Swapping side chains on a minibinder for a Clostridium recombinase

The target is a Clostridium protein containing a resolvase/invertase-type recombinase catalytic domain, and the sequence used may be just one domain of it.

Target sequence: MININGKISIYIRKENKLENLKTGYGRLQWLKYELEDNKETVNIFVDEYKKCSKMIELIKEIKEGSIDNLLIWSIDDIDKDYVAELANVITKYEIPIISFCESSSWINHVINESIKVA

The starting binder, a helical minibinder of 94 residues: NRIQKQIERLEDMIADFEEEIEEYPNVDSLEVEQVRNMFERLKERKEKAEEKLEKMLENGEDDNLEKFEALFEQGEKEVARLRKKFKKYVAENQ

The predicted pose of the binder on its target:
């Protein structure tokens, strides 16, 4: 169960070139159903396979104060080159991160380990 | 009916994975426990999706069936992914 106050932003990256993440289908549809009890505005960041342009936009928006909560499908969607940077900015700006796949304790463990790399 | 057969396939895959999990009841690691938690969440979400589908069909809203077919297909992929993780982590933590 997701207990969220404020605006929710979703980040997800295609697992391969053929994955369909169009609004209302697949993993993105599961995330949207998870938010059914939350009526806040939802911003969705979808990266193509092996691309990070939307991760870069997400980090910029976190720094600008436009993001209240971050929902991801799995930590596996976060490119290895950006895990430390994302971990640092969500910690600095106090952005809760929730994972569909990982438990709260596990995702927070991963974030804390990633900050230490800085 | 096509979506009903798809749901049955997902249920069969879930049952198969439940049997596999029961074969290793004593493996105790953070990774194995995380996979069990992810599997329980997937089962809960499948039940919610079925409830939503039933309400839509009662209302005669057949236009959204493709969205549910894609959602249940994703569920099958997730069960398969969790089984791979389970087998890997069990092997690493026995």
């Amino acid at each position: 169960m997701i207990n969220i106050n404020g605006k929710i932003s979703i980040y997800i990256r295609k697992e391969n070139k053929l994955e369909n993440l169009k609004t209302g289908y697949g993993r993105l549809q599961w995330l949207k159903y998870e938010l059914e009890d939350n009526k806040e505005t939802v911003n969705i960041f979808v990266d193509e396979y092996k691309k990070c342009s939307k991760m870069i936009e997400l980090i910029k928006e976190i720094k600008e104060g436009s993001i209240d909560n971050l929902l991801i499908w799995s930590i596996d969607d976060i490119d290895k080159d950006y895990v430390a940077e994302l971990a640092n900015v969500i910690t600095k700006y106090e952005i809760p991160i929730i994972s569909f796949c990982e438990s709260s304790s596990w995702i927070n463990h991963v974030i804390n380990e990633s900050i230490k790399v800085a | 009916n096509r979506i009903q057969k798809q749901i049955e396939r997902l249920e069969d895959m879930i049952a198969d994975f439940e049997e596999e999990i029961e074969e290793y009841p004593n493996v105790d690691s953070l990774e194995v426990e995380q996979v069990r938690n992810m599997f329980e969440r997937l089962k809960e979400r499948k039940e919610k999706a079925e409830e939503k589908l039933e309400k839509m069909l009662e209302n005669g809203e057949d236009d959204n069936l493709e969205k549910f077919e894609a959602l249940f297909e994703q569920g099958e992929k997730e069960v398969a992914r969790l089984r791979k993780k389970f087998k890997k982590y069990v092997a690493e933590n026995q």

The site on the target includes an aromatic patch of Tyr25, Trp30, Tyr33 and Phe100, and a loop running from Phe100 to Ser103, followed by Trp106. Acidic residues, among them Glu34, Asp76 and Glu102, also lie on this surface. The binder meets it with its second and third helices.

Every structure and every verdict on binding here is computed, not measured. Each design is made from the best one so far, called the template, and compared with it.

The first design makes the swaps R45M and F68M. The binder's Arg45, on helix 2, rests against target Trp30 and Phe100 and forms a salt bridge with Glu34, while its Phe68, on helix 3, meets target Tyr33. The design ranks worse, and the prediction cannot place it reliably on the target. Losing either the charge pair or the aromatic contact could be responsible.

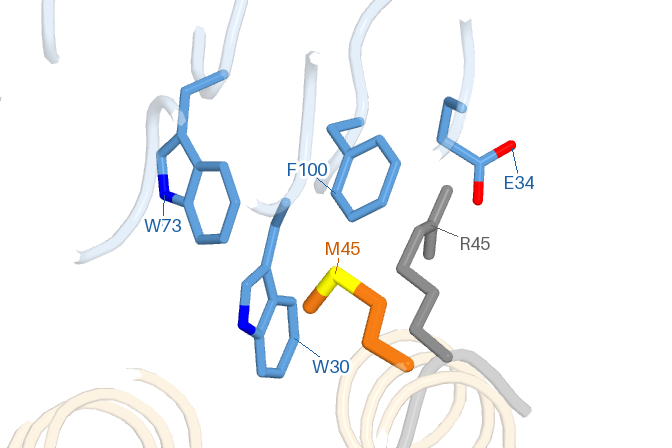
R45M is shown with the old side chain in gray, the new one in orange, and target Trp30, Glu34, Trp73 and Phe100 in blue. The close-ups each come from a single predicted structure, whose polar contacts are dashed; the description keeps to bonds found in a majority of the models.

Next, M38D replaces a helix 2 methionine that lies against target Cys101. This swap is expected to hurt. No dependable model of the complex emerges, but a negative charge may be unwelcome near the target's Asp76 and Glu102.

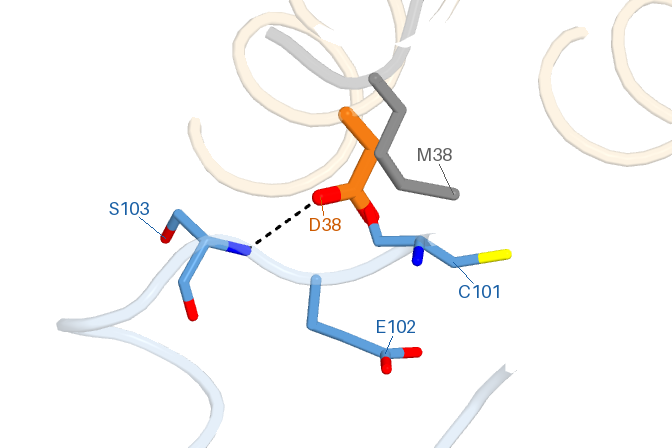
M38D is shown beside target Cys101, Glu102 and Ser103.

Q34A and K67E come together. On helix 2, Gln34 touches target Glu102 and Trp106 and hydrogen bonds to Ser103. On helix 3, Lys67 touches target Gly24 and Tyr25. The pair ranks worse, with its placement uncertain. An alanine side chain cannot hydrogen bond, though the charge reversal at binder position 67 may matter too.

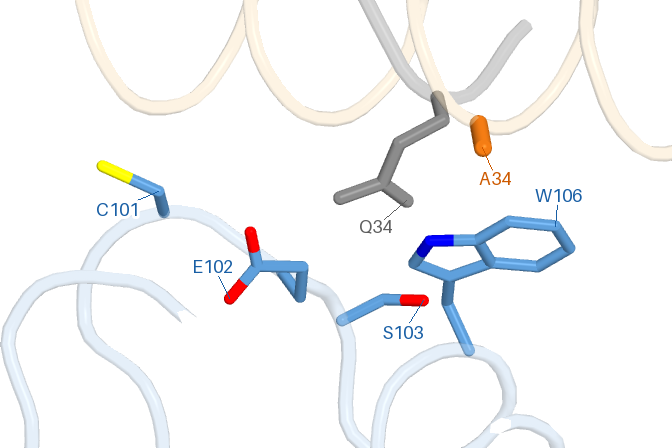
Q34A is shown with target Glu102, Ser103 and Trp106.

R41I changes a helix 2 arginine that leans on target Phe100 and hydrogen bonds to the backbone of Ser99 and Phe100. It ranks worse than the template and yields no trustworthy contacts. Isoleucine, shorter and branched near the backbone, probably cannot reach along the loop as arginine does.

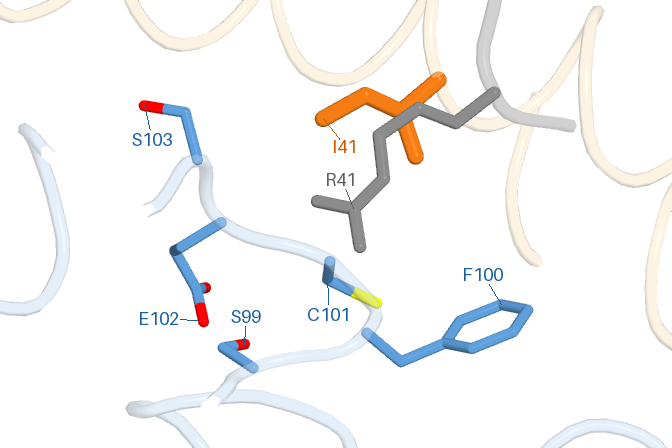
R41I is shown against target residues Ser99 through Ser103.

Q34S returns to the binder glutamine that contacts target Glu102, Ser103 and Trp106. The swap is expected to hurt, and the binder's position is unresolved. Serine remains polar but is short, so this result and the earlier alanine both suggest that glutamine's length is useful.

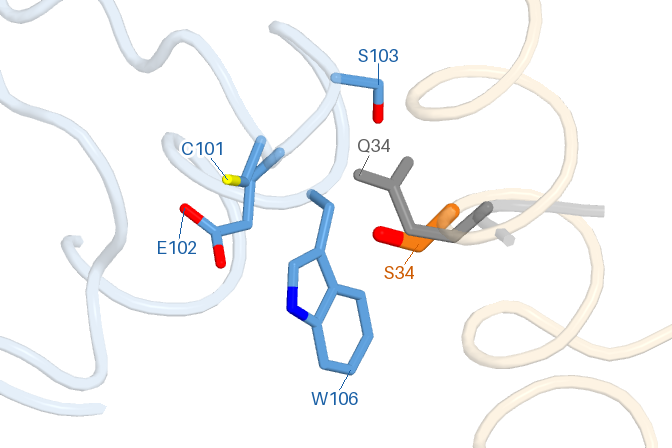
Q34S appears with target Glu102, Ser103 and Trp106.

N37D and M38K alter neighbors on helix 2. Asn37 has no lasting contact with the target, and Met38 lies against target Cys101. The design ranks far better and becomes the template, carrying both swaps forward.

The binder's new Asp37 hydrogen bonds to the backbone and side chain of target Ser103 and sits against Trp106. Its Lys38 keeps the contact with target Cys101, hydrogen bonds to Ser74, and forms salt bridges with Asp76 and Glu102. Elsewhere, binder Glu33 now meets target Trp106 and binder Gln34 hydrogen bonds to target Glu102, while binder Lys52 loses its salt bridge to target Glu36. Lysine plausibly suits the acidic surroundings that disfavored aspartate at position 38, and a carboxylate at 37 is a natural partner for a serine hydroxyl and a backbone amide. This design cannot divide the credit between them.

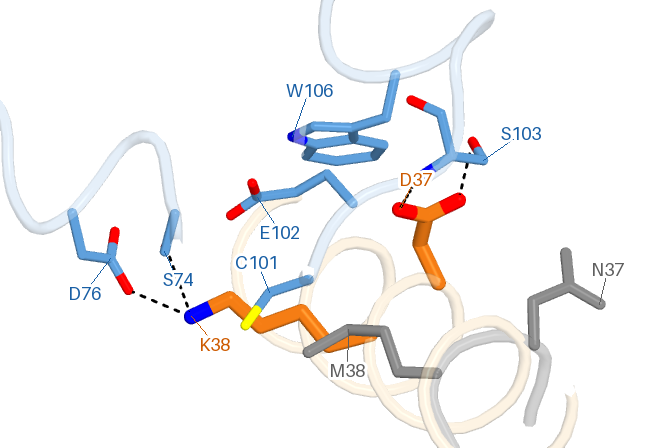
M38K and N37D are shown among target Ser74, Asp76, Cys101, Glu102, Ser103 and Trp106.

D37V replaces the binder aspartate that now engages target Ser103 and Trp106. The result ranks far worse, with no reliable placement. Because this swap stands alone, it shows that the aspartate matters in this template, probably through hydrogen bonds that valine's side chain cannot make.

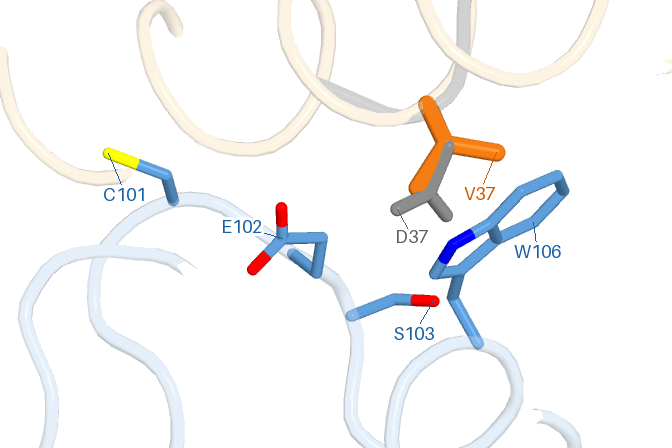
D37V, laid onto the earlier design's pose, is shown near target Ser103 and Trp106.

The next design combines K38G with E66Q. Binder Lys38 bonds with target Ser74, Asp76 and Glu102, whereas Glu66, on helix 3, only grazes target Tyr25. Together the swaps are expected to hurt greatly, and the modelled complex is too uncertain to read. Removing lysine is the likelier cause, since glycine offers no charge or reach and also tends to loosen a helix.

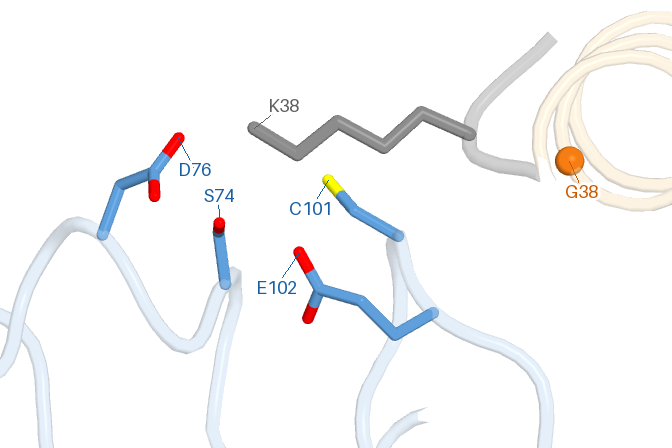
K38G is shown with target Ser74, Asp76, Cys101 and Glu102.

D37G is paired with K52L. The binder's Asp37 holds target Ser103, and its Lys52, farther along helix 2, touches target Tyr33 and hydrogen bonds to that residue's backbone. This design ranks far worse and has no clear docking position. Loss of the aspartate would fit the valine result, although K52L may contribute.

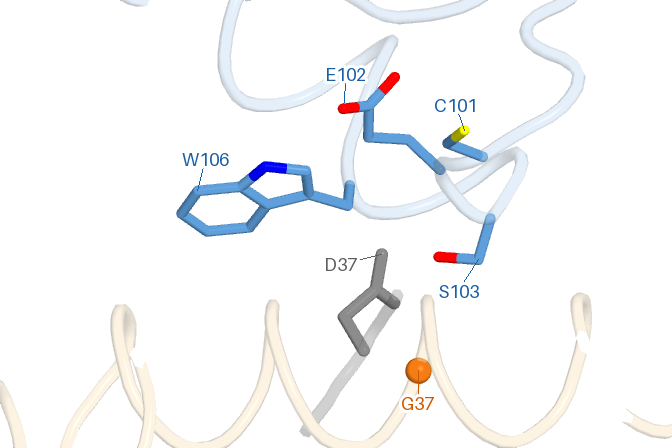
D37G appears beside target Cys101, Glu102, Ser103 and Trp106.

R45H changes the binder arginine that lies on target Trp30 and Phe100 and pairs with Glu34. It ranks better, and His45 joins the template. Histidine keeps both aromatic contacts and trades the salt bridge for a hydrogen bond to the backbone of target Phe100. A compact, polar ring seems to suit this spot, and the salt bridge is evidently dispensable here.

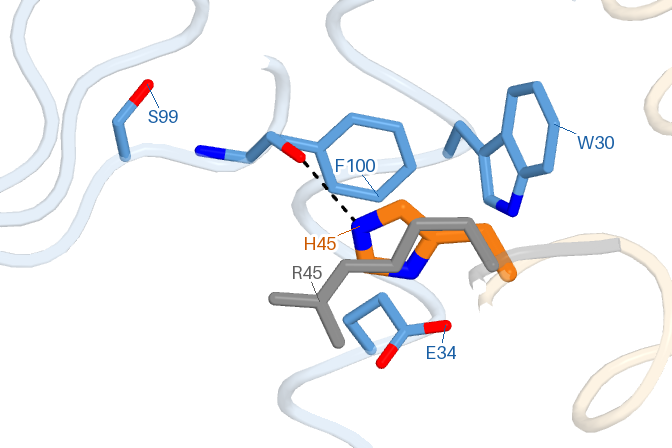
R45H is shown with target Trp30, Glu34, Ser99 and Phe100.

D37L and K85R follow. Binder Asp37 hydrogen bonds to target Ser103, and Lys85, on helix 3, forms a salt bridge with target Asp76. The combination ranks far worse. Arg85 preserves that bridge, and Leu37 still touches target Trp106, but the bonds to Ser103 are gone. Binder Gln34 also loses its hydrogen bonds to target Asp76 and Glu102. Hydrophobic contact apparently cannot replace this polar network.

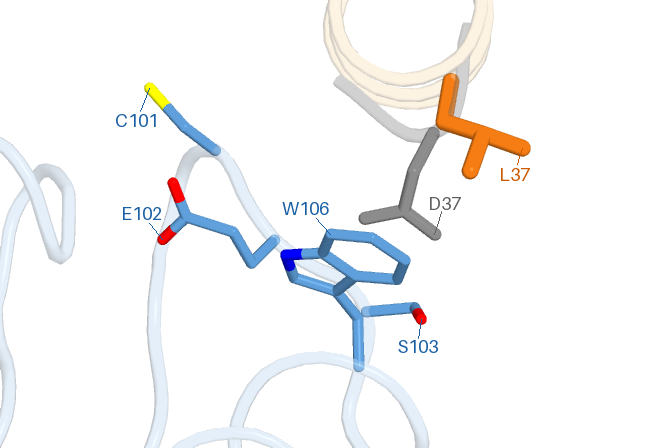
D37L is shown near target Glu102, Ser103 and Trp106.

Another design makes D37H and K67Q, replacing the binder aspartate at target Ser103 and a lysine that now rests on target Tyr33. It is expected to hurt badly, and its contacts cannot be assigned. Histidine can hydrogen bond, so aspartate's size or charge may be what counts, though the second swap clouds that inference.

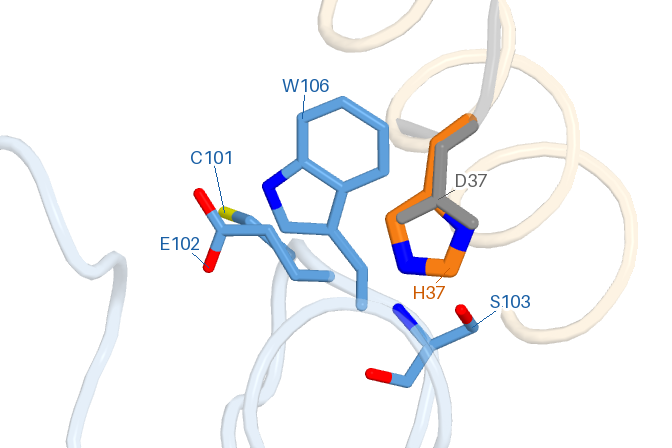
D37H, laid onto the earlier design's pose, appears with target Ser103 and Trp106.

N64K and L71I both fall on helix 3. Asn64 makes no consistent target contact, while Leu71 sits against target Trp30 and Tyr33. The design ranks better, so both swaps enter the template. Ile71 touches the same rings, and Lys64 likewise has no regular partner. The contacts do not explain the gain, and neither swap can claim it alone.

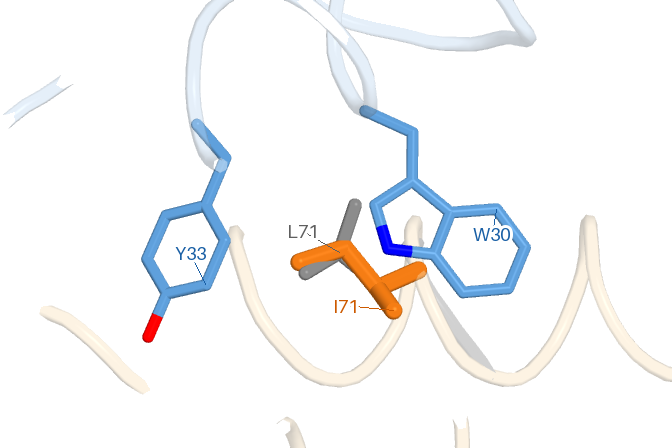
L71I is shown against target Trp30 and Tyr33.

H45V comes with E78Q. Binder His45 contacts target Trp30 and Phe100, and Glu78, on helix 3, lies against target Trp73. The pair ranks far worse, leaving no credible arrangement to inspect. Valine lacks histidine's ring and hydrogen bonding, a plausible cause, but the lost charge at binder position 78 cannot be excluded.

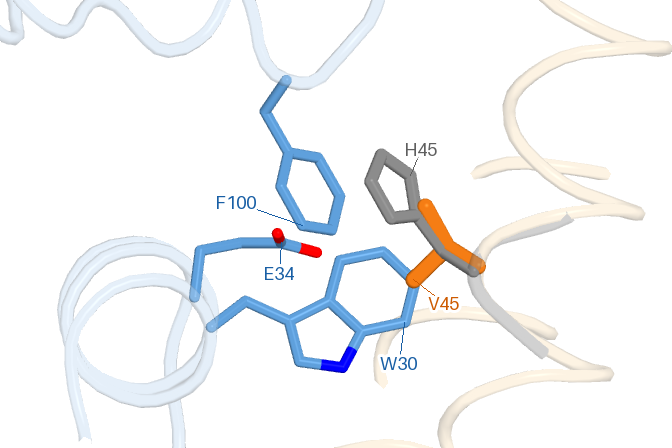
H45V appears with target Trp30, Glu34 and Phe100.

H45I and K48F replace that same histidine, with its bond to target Phe100, and a helix 2 lysine that just brushes target Met1. These swaps are expected to hurt a great deal, and placement is again uncertain. Methionine, valine and isoleucine together hint that hydrophobicity is not enough at binder position 45, although each comes with a second swap.

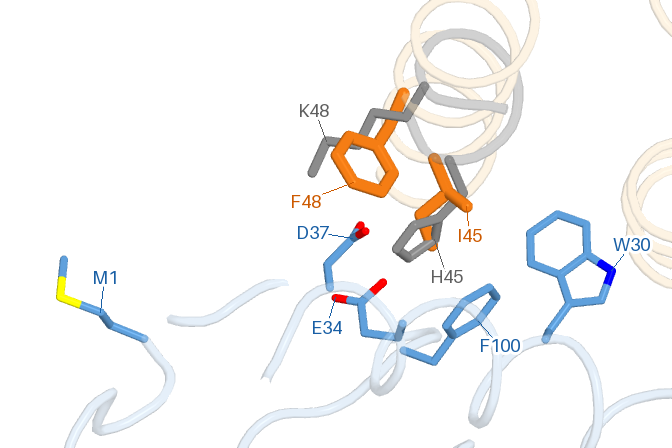
H45I and K48F are shown with target Met1, Trp30, Glu34, Asp37 and Phe100.

R41A shortens the binder arginine, which in this template lies along target Phe100, Cys101 and Glu102 and hydrogen bonds to the backbone of Ser99, Phe100 and Glu102. The design ranks worse. Alanine scarcely reaches the loop, and binder Gln34 loses its hydrogen bond to target Glu102. As with isoleucine, too little reach is a likely reason.

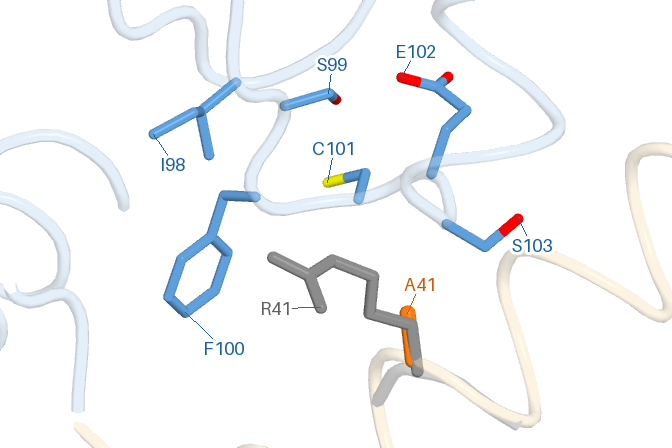
R41A is shown alongside target residues Ile98 through Ser103.

R41M and K85M exchange that loop-binding arginine and the binder lysine paired with target Asp76. The design ranks about the same, and the template stays as it is. Met41 lies against target Cys101, Glu102 and Ser103, Met85 hardly contacts target Asp76, and binder Gln34 again loses its bond to target Glu102. A long, flexible chain at 41 may make up in packing what it loses in hydrogen bonds, though the two swaps could also offset each other.

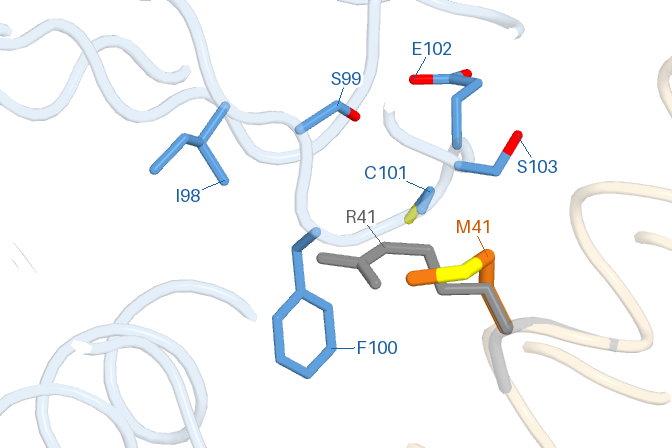
R41M appears alongside target residues Ile98 through Ser103.

The best design overall carries N37D, M38K, R45H, N64K and L71I. It ranks far better than the start, and its interface is predicted with confidence.

Final sequence: NRIQKQIERLEDMIADFEEEIEEYPNVDSLEVEQVRDKFERLKEHKEKAEEKLEKMLENGEDDKLEKFEAIFEQGEKEVARLRKKFKKYVAENQ

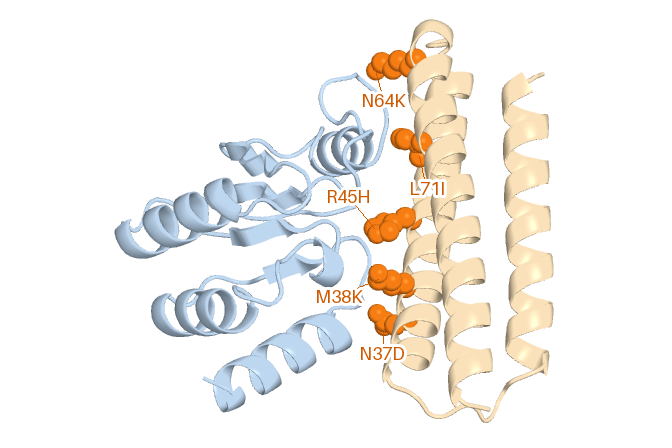
The final complex is shown with the target in pale blue, the binder in pale orange, and side chains that differ from the start as orange spheres.

The predictions favor a binder whose second helix matches the target's loop and nearby acids. That means aspartate at binder position 37 to hydrogen bond with target Ser103, and lysine at 38 to reach target Asp76 and Glu102. Binder position 34 prefers glutamine to shorter residues, 41 appears to need a long chain such as arginine or perhaps methionine, and 45 does best with histidine against target Trp30 and Phe100. On helix 3, the favored design covers target Trp30 and Tyr33 with isoleucine at 71, while the salt bridge from position 85 may be optional.

The clearest things to avoid, each tested alone, are serine at binder position 34, valine at 37, aspartate at 38, and alanine or isoleucine at 41. With less certainty, the paired swaps also argue against glycine, leucine or histidine at 37, glycine at 38, and purely hydrophobic side chains at 45.